# A helical minibinder against a SUI1 domain-containing protein

The starting design was a 64-residue minibinder that laid two helices against a SUI1 domain-containing protein. All structures and outcomes described here were predicted computationally, and none has been tested by experiment.

Target sequence: MSELDSQVPTAFDPFADANAEDSGAGKKEYVHIRVQQRNGRKSLTTVKGLKKEYSYSKILKDLKKEFCCNGTVVQDSELGQVIQLQGDQRKNVSTFLVQAGLVKKDNIKIHGF

Starting binder: QPEDDEPVNLAAMSPEQQFAYFERVYRRNMPTALENGMSRAEARRRYAEFQRYWRARIEARRAA

Here is the predicted structure of the unmutated complex.
């Protein structure tokens, strides 16, 4: 029983780090929050990259209640689930995910116009 | 005081009340994540980070 003694066997070779990230394209640890304008009036906020283990419906329900916004979960068999919210919710969503302990602050990327 | 379906007003809450609110959110989400394959070790690490985050915010409010 040595979780404290789990001086993890070192795989801290810089090459090992590079290999450990084998996915390569974009950091798989990042949650991307993007706003885009559609139809010239209302913005749409998209949240991608949340861990698959989370229930996106529960997260969406909390977001809708907290920020009084409409939204939906879109499922992509290859990209996983994506949350879409009406309006520019970039700050609200990023703050919520961090405050609820669901995503680390450093793992959020905000994109917008 | 919120009503049914009223938005949650986090700005009106103290940091301690916000912590309690977000702990409920965390506890609502984590059992499902564990069922869907998140390891118990990862869940414990996230909870520890959650507690550190809120401890820092409460202390910052007190210092400010």
């Amino acid at each position: 029983m040595s979780e404290l003694d789990s001086q993890v066997p070192t795989a801290f070779d810089p090459f090992a780090d590079a290999n450990a990230e084998d996915s390569g394209a974009g950091k798989k640890e990042y949650v991307h929050i993007r706003v885009q304008q559609r139809n010239g009036r209302k913005s749409l906020t998209t949240v991608k990259g949340l861990k698959k283990e989370y229930s996106y419906s529960k997260i969406l329900k909390d977001l809708k209640k907290e920020f009084c916004c409409n939204g939906t979960v879109v499922q992509d068999s290859e990209l996983g689930q994506v949350i879409q919210l009406q309006g520019d919710q970039r700050k609200n969503v990023s703050t919520f995910l961090v405050q609820a302990g669901l995503v680390k602050k450093d793992n959020i990327k905000i994109h917008g116009f | 005081q919120p009503e049914d379906d009223e938005p949650v007003n986090l700005a009106a809450m103290s940091p301690e009340q916000q912590f309690a609110y977000f702990e409920r959110v965390y506890r609502r989400n984590m059992p499902t994540a564990l069922e869907n394959g998140m390891s118990r070790a990862e869940a414990r690490r996230r909870y520890a980070e959650f507690q550190r985050y809120w401890r820092a915010r409460i202390e910052a409010r007190r210092a400010a």

On binder helix 1, Phe22, Val25, Tyr26 and Asn29 covered a largely nonpolar target patch formed by Phe96 and Gln99 through Leu102. Arg28 made a salt bridge with target Asp62, and the end of the helix rested on target Glu53 and Tyr54. On helix 2, Glu42 paired with target Lys51, while Phe50, Tyr53 and Trp54 gathered around target Gln99.

Each round mutated the parent sequence, meaning the best design so far. Residues belong to the binder unless labelled as the target's.

## The surface around target Gly101 and Leu102

Round 1 introduced Tyr26→Phe + Arg46→Phe. Tyr26 had rested on target Gly101, and Arg46 had hydrogen-bonded to the backbone of target Leu102 while lying near target Lys51. The pair was predicted to strengthen binding, and the variant became the parent sequence. Phe26 kept the old contact, Phe46 lay against target Lys51 and Leu102, and Tyr21 gained packing and a hydrogen bond with target Glu66. Removing a hydroxyl from a nonpolar contact or relieving repulsion between positive charges may have helped.

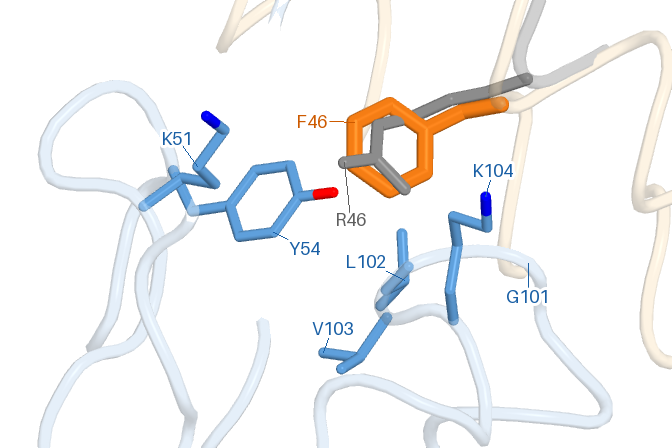
Arg46→Phe near target Lys51 and Leu102, with the old side chain gray, the new one orange and target residues blue. These views use one predicted model apiece and draw its polar contacts as dashes; the discussion ignores those that don't recur across predictions.

Round 2 tried Pro7→Thr + Tyr21→Gln + Met30→Tyr + Ala43→Tyr. Pro7 had grazed target Lys65 and Cys68, and the others had contacted target Glu66, Tyr54 and Phe15, respectively. This variant came out behind in the prediction. Tyr30 added hydrogen bonds to target Tyr54 and the backbone of target Gly101, but Gln21 lost the bond to target Glu66 and Tyr43 found no lasting partner. The losses apparently outweighed the gains.

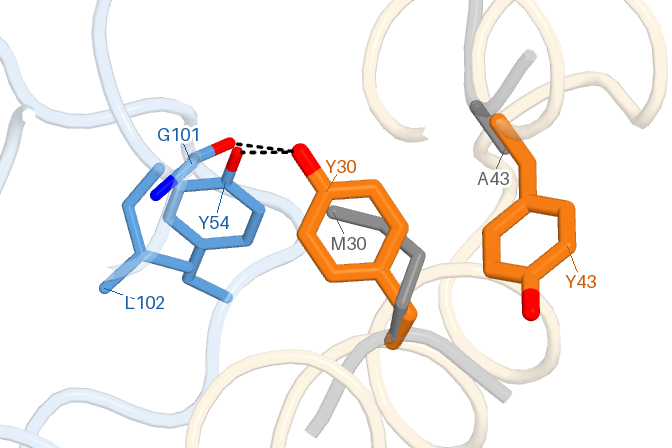
Met30→Tyr + Ala43→Tyr, with target Tyr54, Gly101 and Leu102.

In round 3, Asn29→Asp + Tyr53→Phe replaced an amide that hydrogen-bonded to target Asp62 and touched target Leu102, and a ring lying on target Gln99. Binding was predicted to weaken. Phe53 contacted target Val98 and Gln99, but Asp29 put a negative charge beside target Asp62, probably turning an attraction into a repulsion.

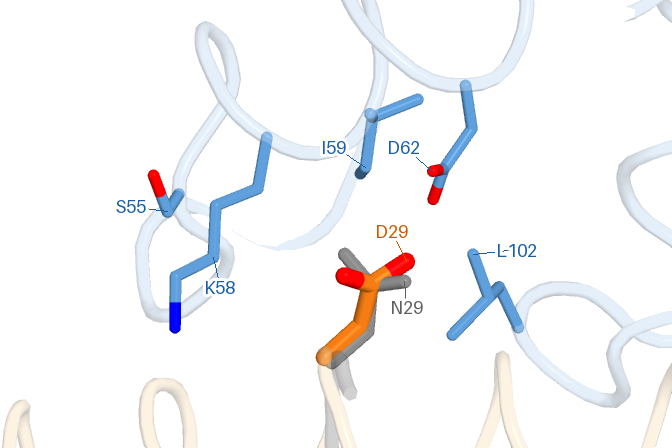
Asn29→Asp, with target Lys58, Asp62 and Leu102.

## Helix 2 and the target's lysines

Round 4 combined Phe26→Ile + Ala43→Ile + Tyr47→Lys + Glu49→Lys. Phe26 and Ala43 had sat against target Gly101 and Phe15, while Tyr47 and Glu49 had only brushed target Phe15 and Lys104. The set was predicted to be very damaging, and no reliable binding arrangement emerged. Losing the ring at 26 or adding positive charge near target Lys104 could have contributed.

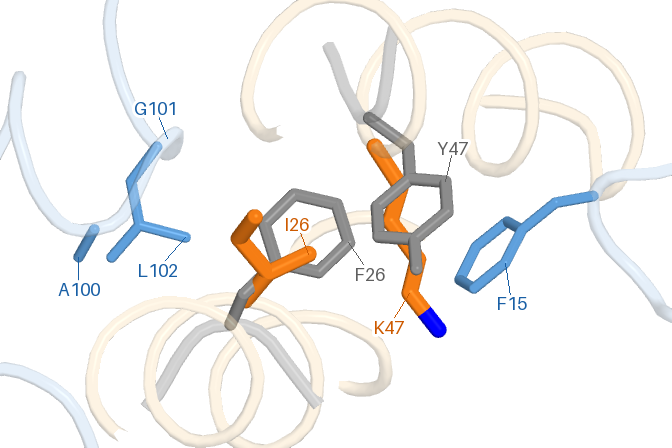
Phe26→Ile + Tyr47→Lys overlaid on the parent's pose, with target Phe15 and Gly101.

Round 5 made Glu6→Asp + Arg45→Glu + Phe46→Arg. Glu6 had skimmed target Lys65 and Cys68, Arg45 had no regular partner, and Phe46 had leaned on target Lys51 and Leu102. The mutations were predicted to be tolerated, with about the same result, and the parent sequence stayed. Arg46 made only glancing contacts, and Tyr21 lost its packing against target Glu66. Phe46 therefore seemed dispensable, hinting that Tyr26→Phe mattered in round 1, although the accompanying mutations left this uncertain.

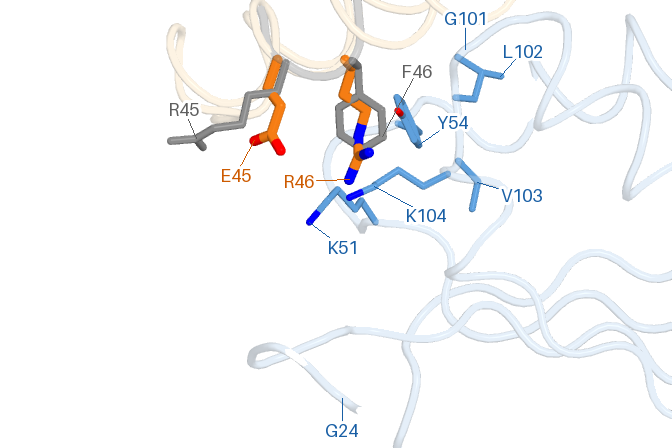
Phe46→Arg + Arg45→Glu, with target Lys51, Leu102 and Lys104.

Round 6 brought Glu6→Asp + Val8→Ala + Leu34→Val + Phe50→His. Glu6 had lain loosely by target Lys65 and Cys68, Val8 had touched target Glu66, Leu34 had no stable contact, and Phe50 had covered target Gln99, Ala100 and Gly101. The variant came out far behind in the prediction. The binder sat differently, with His50 hydrogen-bonded to the backbone of target Glu66 and Asp6 against target Lys105. A smaller, more polar ring may have been unable to hold the original patch.

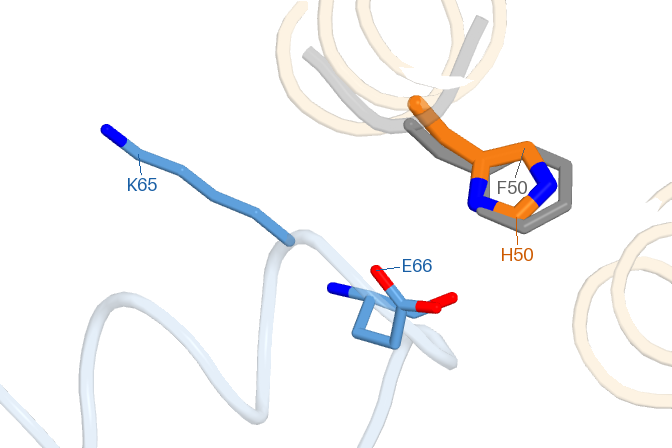
Phe50→His, with target Lys65 and Glu66.

## Helix 1 and its neighbours across the central patch

Round 7 tested Phe22→His + Phe26→Leu + Asn29→Arg + Met38→Leu. The rings had covered target Phe96 and Gln99 through Gly101, Asn29 had bonded to target Asp62, and Met38 had touched target Lys51, Glu53 and Tyr54. Predicted binding weakened sharply, and the binder could not be placed with confidence. Losing both phenylalanines was one plausible cause, and crowding by arginine another.

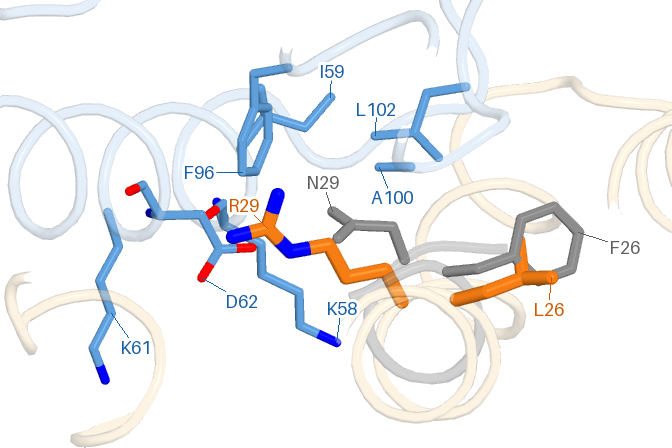
Asn29→Arg + Phe26→Leu overlaid on the parent's pose, with target Lys58, Asp62 and Ala100.

In round 8, Tyr21→Arg + Arg40→Pro + Glu49→Leu changed the hydrogen-bond partner of target Glu66 and residues that grazed target Pro14 and Lys104. This was predicted to be severely damaging, leaving no dependable complex. Proline may have disturbed helix 2, and the loss of Tyr21 may have added to the cost.

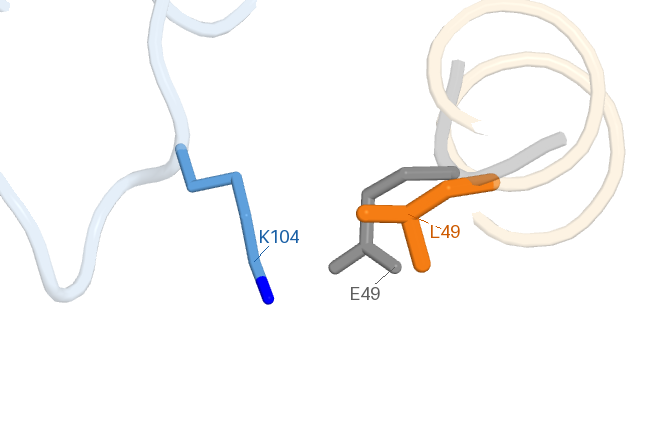
Glu49→Leu overlaid on the parent's pose, with target Lys104.

Round 9 applied Phe26→Arg + Met38→Leu + Arg44→Ile + Phe50→Tyr. Both rings had met target Gly101, Met38 had lain by target Tyr54, and Arg44 had touched target Ala18. The design fell far behind in the prediction, with no well-defined placement. A charge and a hydroxyl probably suited the nonpolar patch poorly.

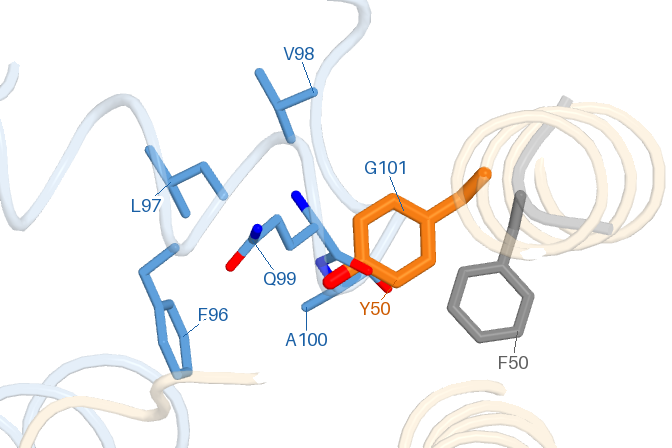
Phe50→Tyr overlaid on the parent's pose, with target Gln99, Ala100 and Gly101.

## From target Asp62 across to Gln99

Round 10 paired Arg28→Tyr + Ala33→Lys. Arg28 had formed the salt bridge to target Asp62, and Ala33 had nestled against target Glu53 and Tyr54. The pair was predicted to weaken binding greatly, and the binder's position became uncertain. Tyrosine could not supply the charge, and lysine may have been too long for alanine's space.

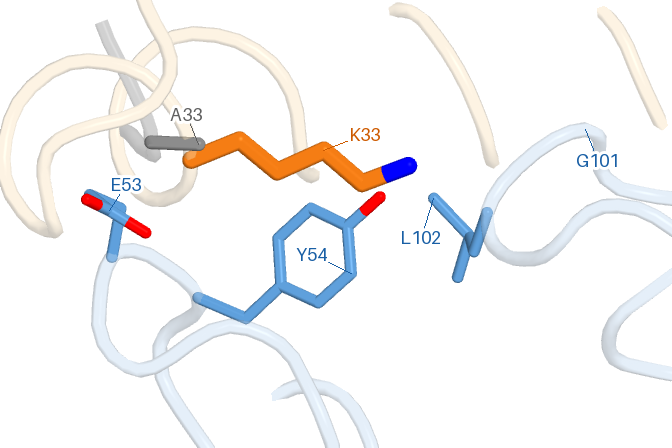
Ala33→Lys overlaid on the parent's pose, with target Glu53 and Tyr54.

Round 11 tried Ala20→Val + Asn29→His + Thr32→Ile. Ala20 had no lasting contact, while Asn29 and Thr32 had hydrogen-bonded to target Asp62 and Lys58, respectively. The variant came out ahead in the prediction and became the parent sequence. His29 kept the bond to target Asp62 and the contact with target Leu102, and also reached target Lys58 and Ile59. Ile32 lay against target Lys58, and Val20 stayed off the interface. Extra packing with the polar link at 29 preserved was the likely benefit.

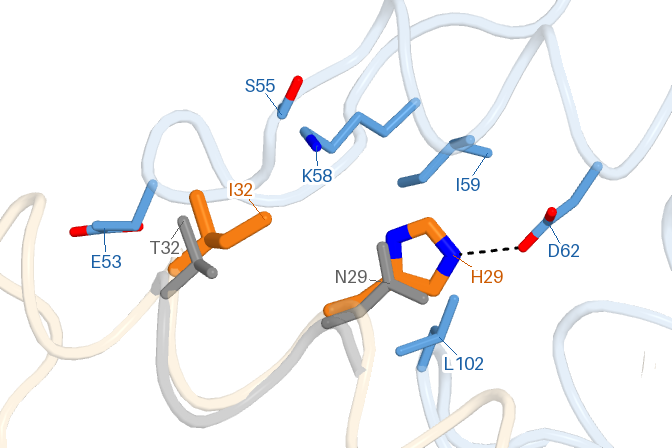
Asn29→His + Thr32→Ile, with target Lys58, Ile59 and Asp62.

Round 12 introduced His29→Leu + Glu42→Gly + Phe46→Tyr + Glu49→Trp. His29 had bonded to target Asp62, Glu42 and Phe46 had engaged target Lys51, and Glu49 had touched target Lys104. The combination was predicted to be highly damaging and gave no trustworthy arrangement. Leucine and glycine could not make the former hydrogen bond and salt bridge, and glycine may also have loosened helix 2.

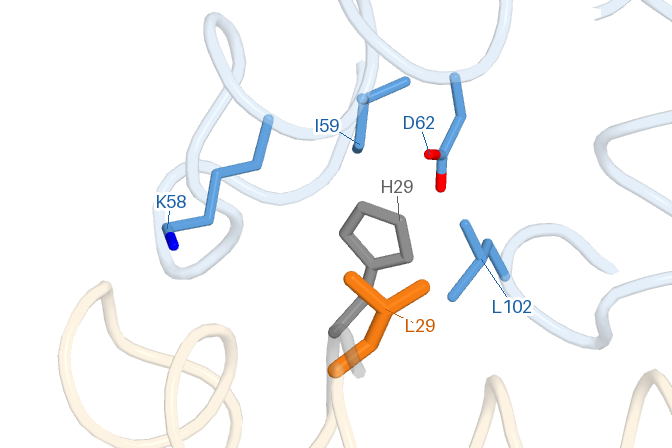
His29→Leu overlaid on the parent's pose, with target Ile59, Asp62 and Leu102.

Round 13 made Val8→Asp + Met30→Asp + Trp54→His. Val8 by then had no steady partner, Met30 had rested on target Tyr54, and Trp54 had lain against target Gln99, hydrogen-bonding to its backbone. Binding was predicted to be much weaker, with no settled placement. A carboxylate against an aromatic ring and a shorter reach at 54 were both plausible liabilities.

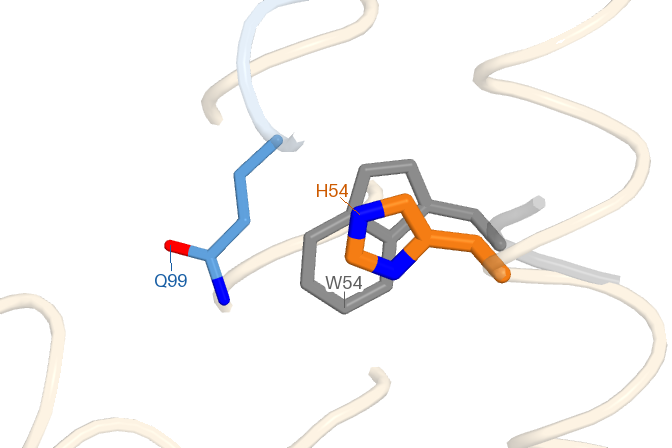
Trp54→His overlaid on the parent's pose, with target Gln99.

In round 14, His29→Phe + Ile32→Met + Phe46→Tyr altered residues that contacted target Asp62, Lys58 and Lys51, respectively. The variant came out behind in the prediction. Phe29 and Met32 preserved the packing, and Arg45 gained a salt bridge to target Asp22. However, position 29 lost its hydrogen bond and Tyr46 no longer lay against target Lys51, suggesting that ring shape alone was not enough.

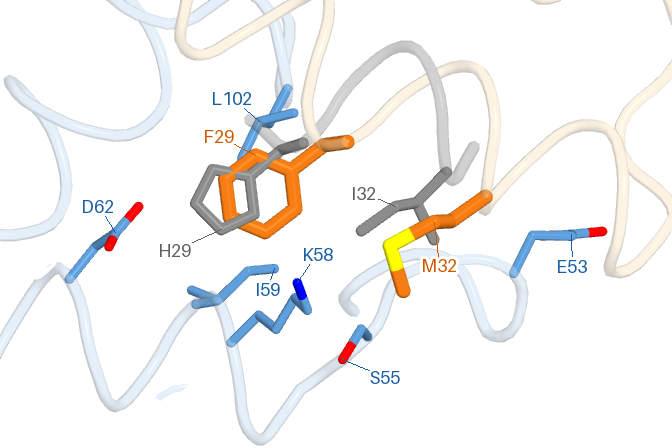
His29→Phe + Ile32→Met, with target Lys58, Ile59 and Asp62.

Round 15 combined Phe26→Ser + Glu49→Pro + Trp54→Phe. Phe26 had covered target Ala100 and Gly101, Glu49 had met target Lys104, and Trp54 had bonded to target Gln99. These were predicted to weaken binding drastically, and no convincing complex formed. Lost nonpolar surface, a proline within the helix and the missing indole NH could each have contributed.

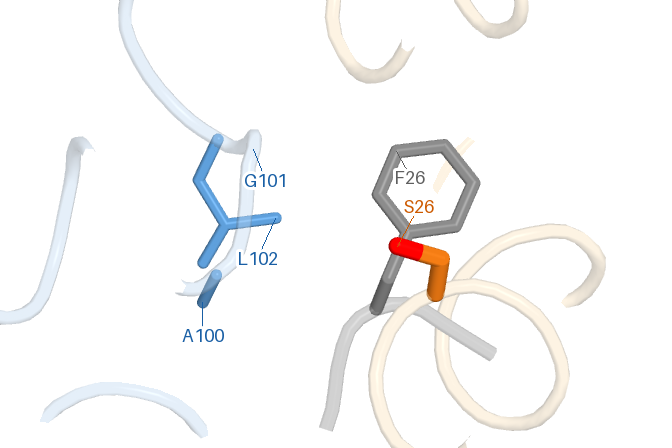
Phe26→Ser overlaid on the parent's pose, with target Ala100, Gly101 and Leu102.

Round 16 tested Phe22→Leu + Phe46→Tyr + Arg55→Met. Phe22 had sat on target Phe96, Gln99 and Ala100, Phe46 had met target Lys51 and Leu102, and Arg55 had no regular contact. The design landed far behind in the prediction, without a reliable position. Tyr46 had been compatible with a defined complex in round 14, so suspicion fell on the smaller side chain at 22, though it was never tested alone.

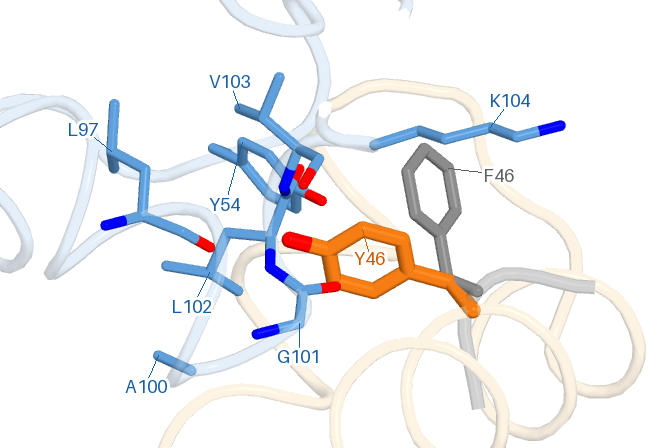
Phe46→Tyr overlaid on the parent's pose, with target Tyr54, Gly101 and Leu102.

## The periphery and helix 2

Round 17 brought Asp5→Arg + Ala11→Pro + Tyr47→Glu + Ala64→Gln. Asp5 had brushed target Lys65, and the others had no persistent contacts. The set was predicted to be advantageous and was carried into the parent sequence. None of the new residues steadily touched the target, and Phe50 lost its contact with target Gln99. The contacts did not explain the gain.

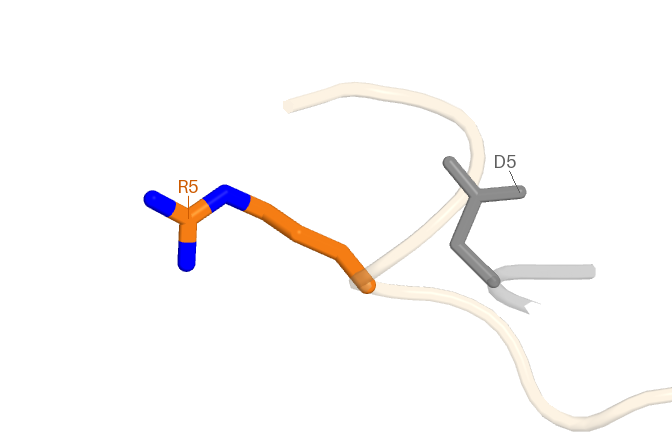
Asp5→Arg, with no target residue near enough to be drawn.

Round 18 applied Ser14→Thr + Gln18→Arg + Glu35→Arg + Phe46→Pro. Only Phe46 had been in steady contact, with target Lys51 and Leu102. The mutations were predicted to be very damaging. Pro46 merely grazed target Tyr54 and Gly101, and Glu42 came close to the like-charged target Glu53. Proline probably distorted helix 2, since losing the ring had been tolerated in round 5.

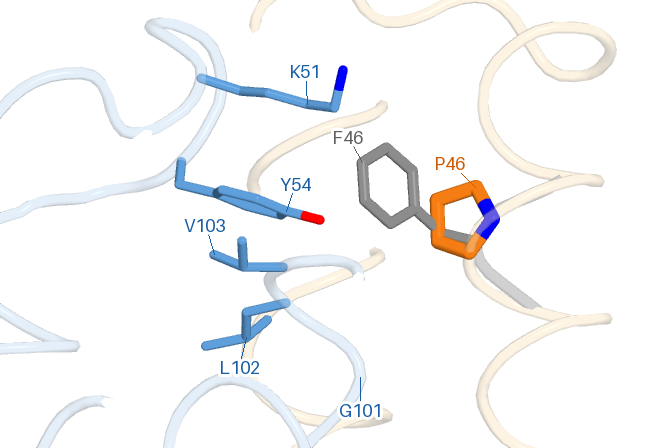
Phe46→Pro, with target Lys51, Tyr54 and Gly101.

## The interface as a whole

The best design came from round 17 and finished far ahead of the start in the prediction, with a confidently modelled interface. It carried Asp5→Arg + Ala11→Pro + Ala20→Val + Tyr26→Phe + Asn29→His + Thr32→Ile + Arg46→Phe + Tyr47→Glu + Ala64→Gln.

Final binder: QPEDREPVNLPAMSPEQQFVYFERVFRRHMPIALENGMSRAEARRFEAEFQRYWRARIEARRAQ

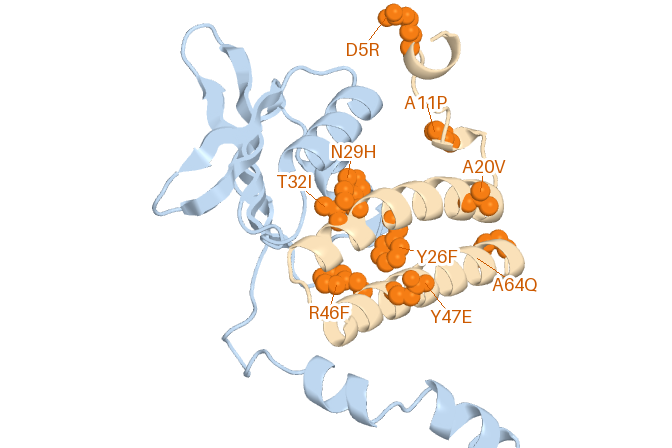
The final complex, with the target pale blue, the binder pale orange and side chains that differ from the start as orange spheres.

Because mutations came in groups, preferences at single positions remained inferences. The predictions favored phenylalanines at binder positions 22, 26 and 50 over the target patch around Ala100, with Trp54 bonding to the backbone of target Gln99. At 29 they favored histidine, which could both pack and hydrogen-bond to target Asp62, alongside a nonpolar Ile32. Around this core they favored keeping Tyr21 for target Glu66, a nonpolar Met30 and small Ala33 for target Tyr54, and the salt bridges from Arg28 and Glu42 to target Asp62 and Lys51.

Position 46 accepted phenylalanine or arginine, whereas tyrosine appeared there only in designs that fell behind. The predictions disfavored smaller or more polar replacements for the central rings, negative charge beside target Asp62, and proline within helix 2.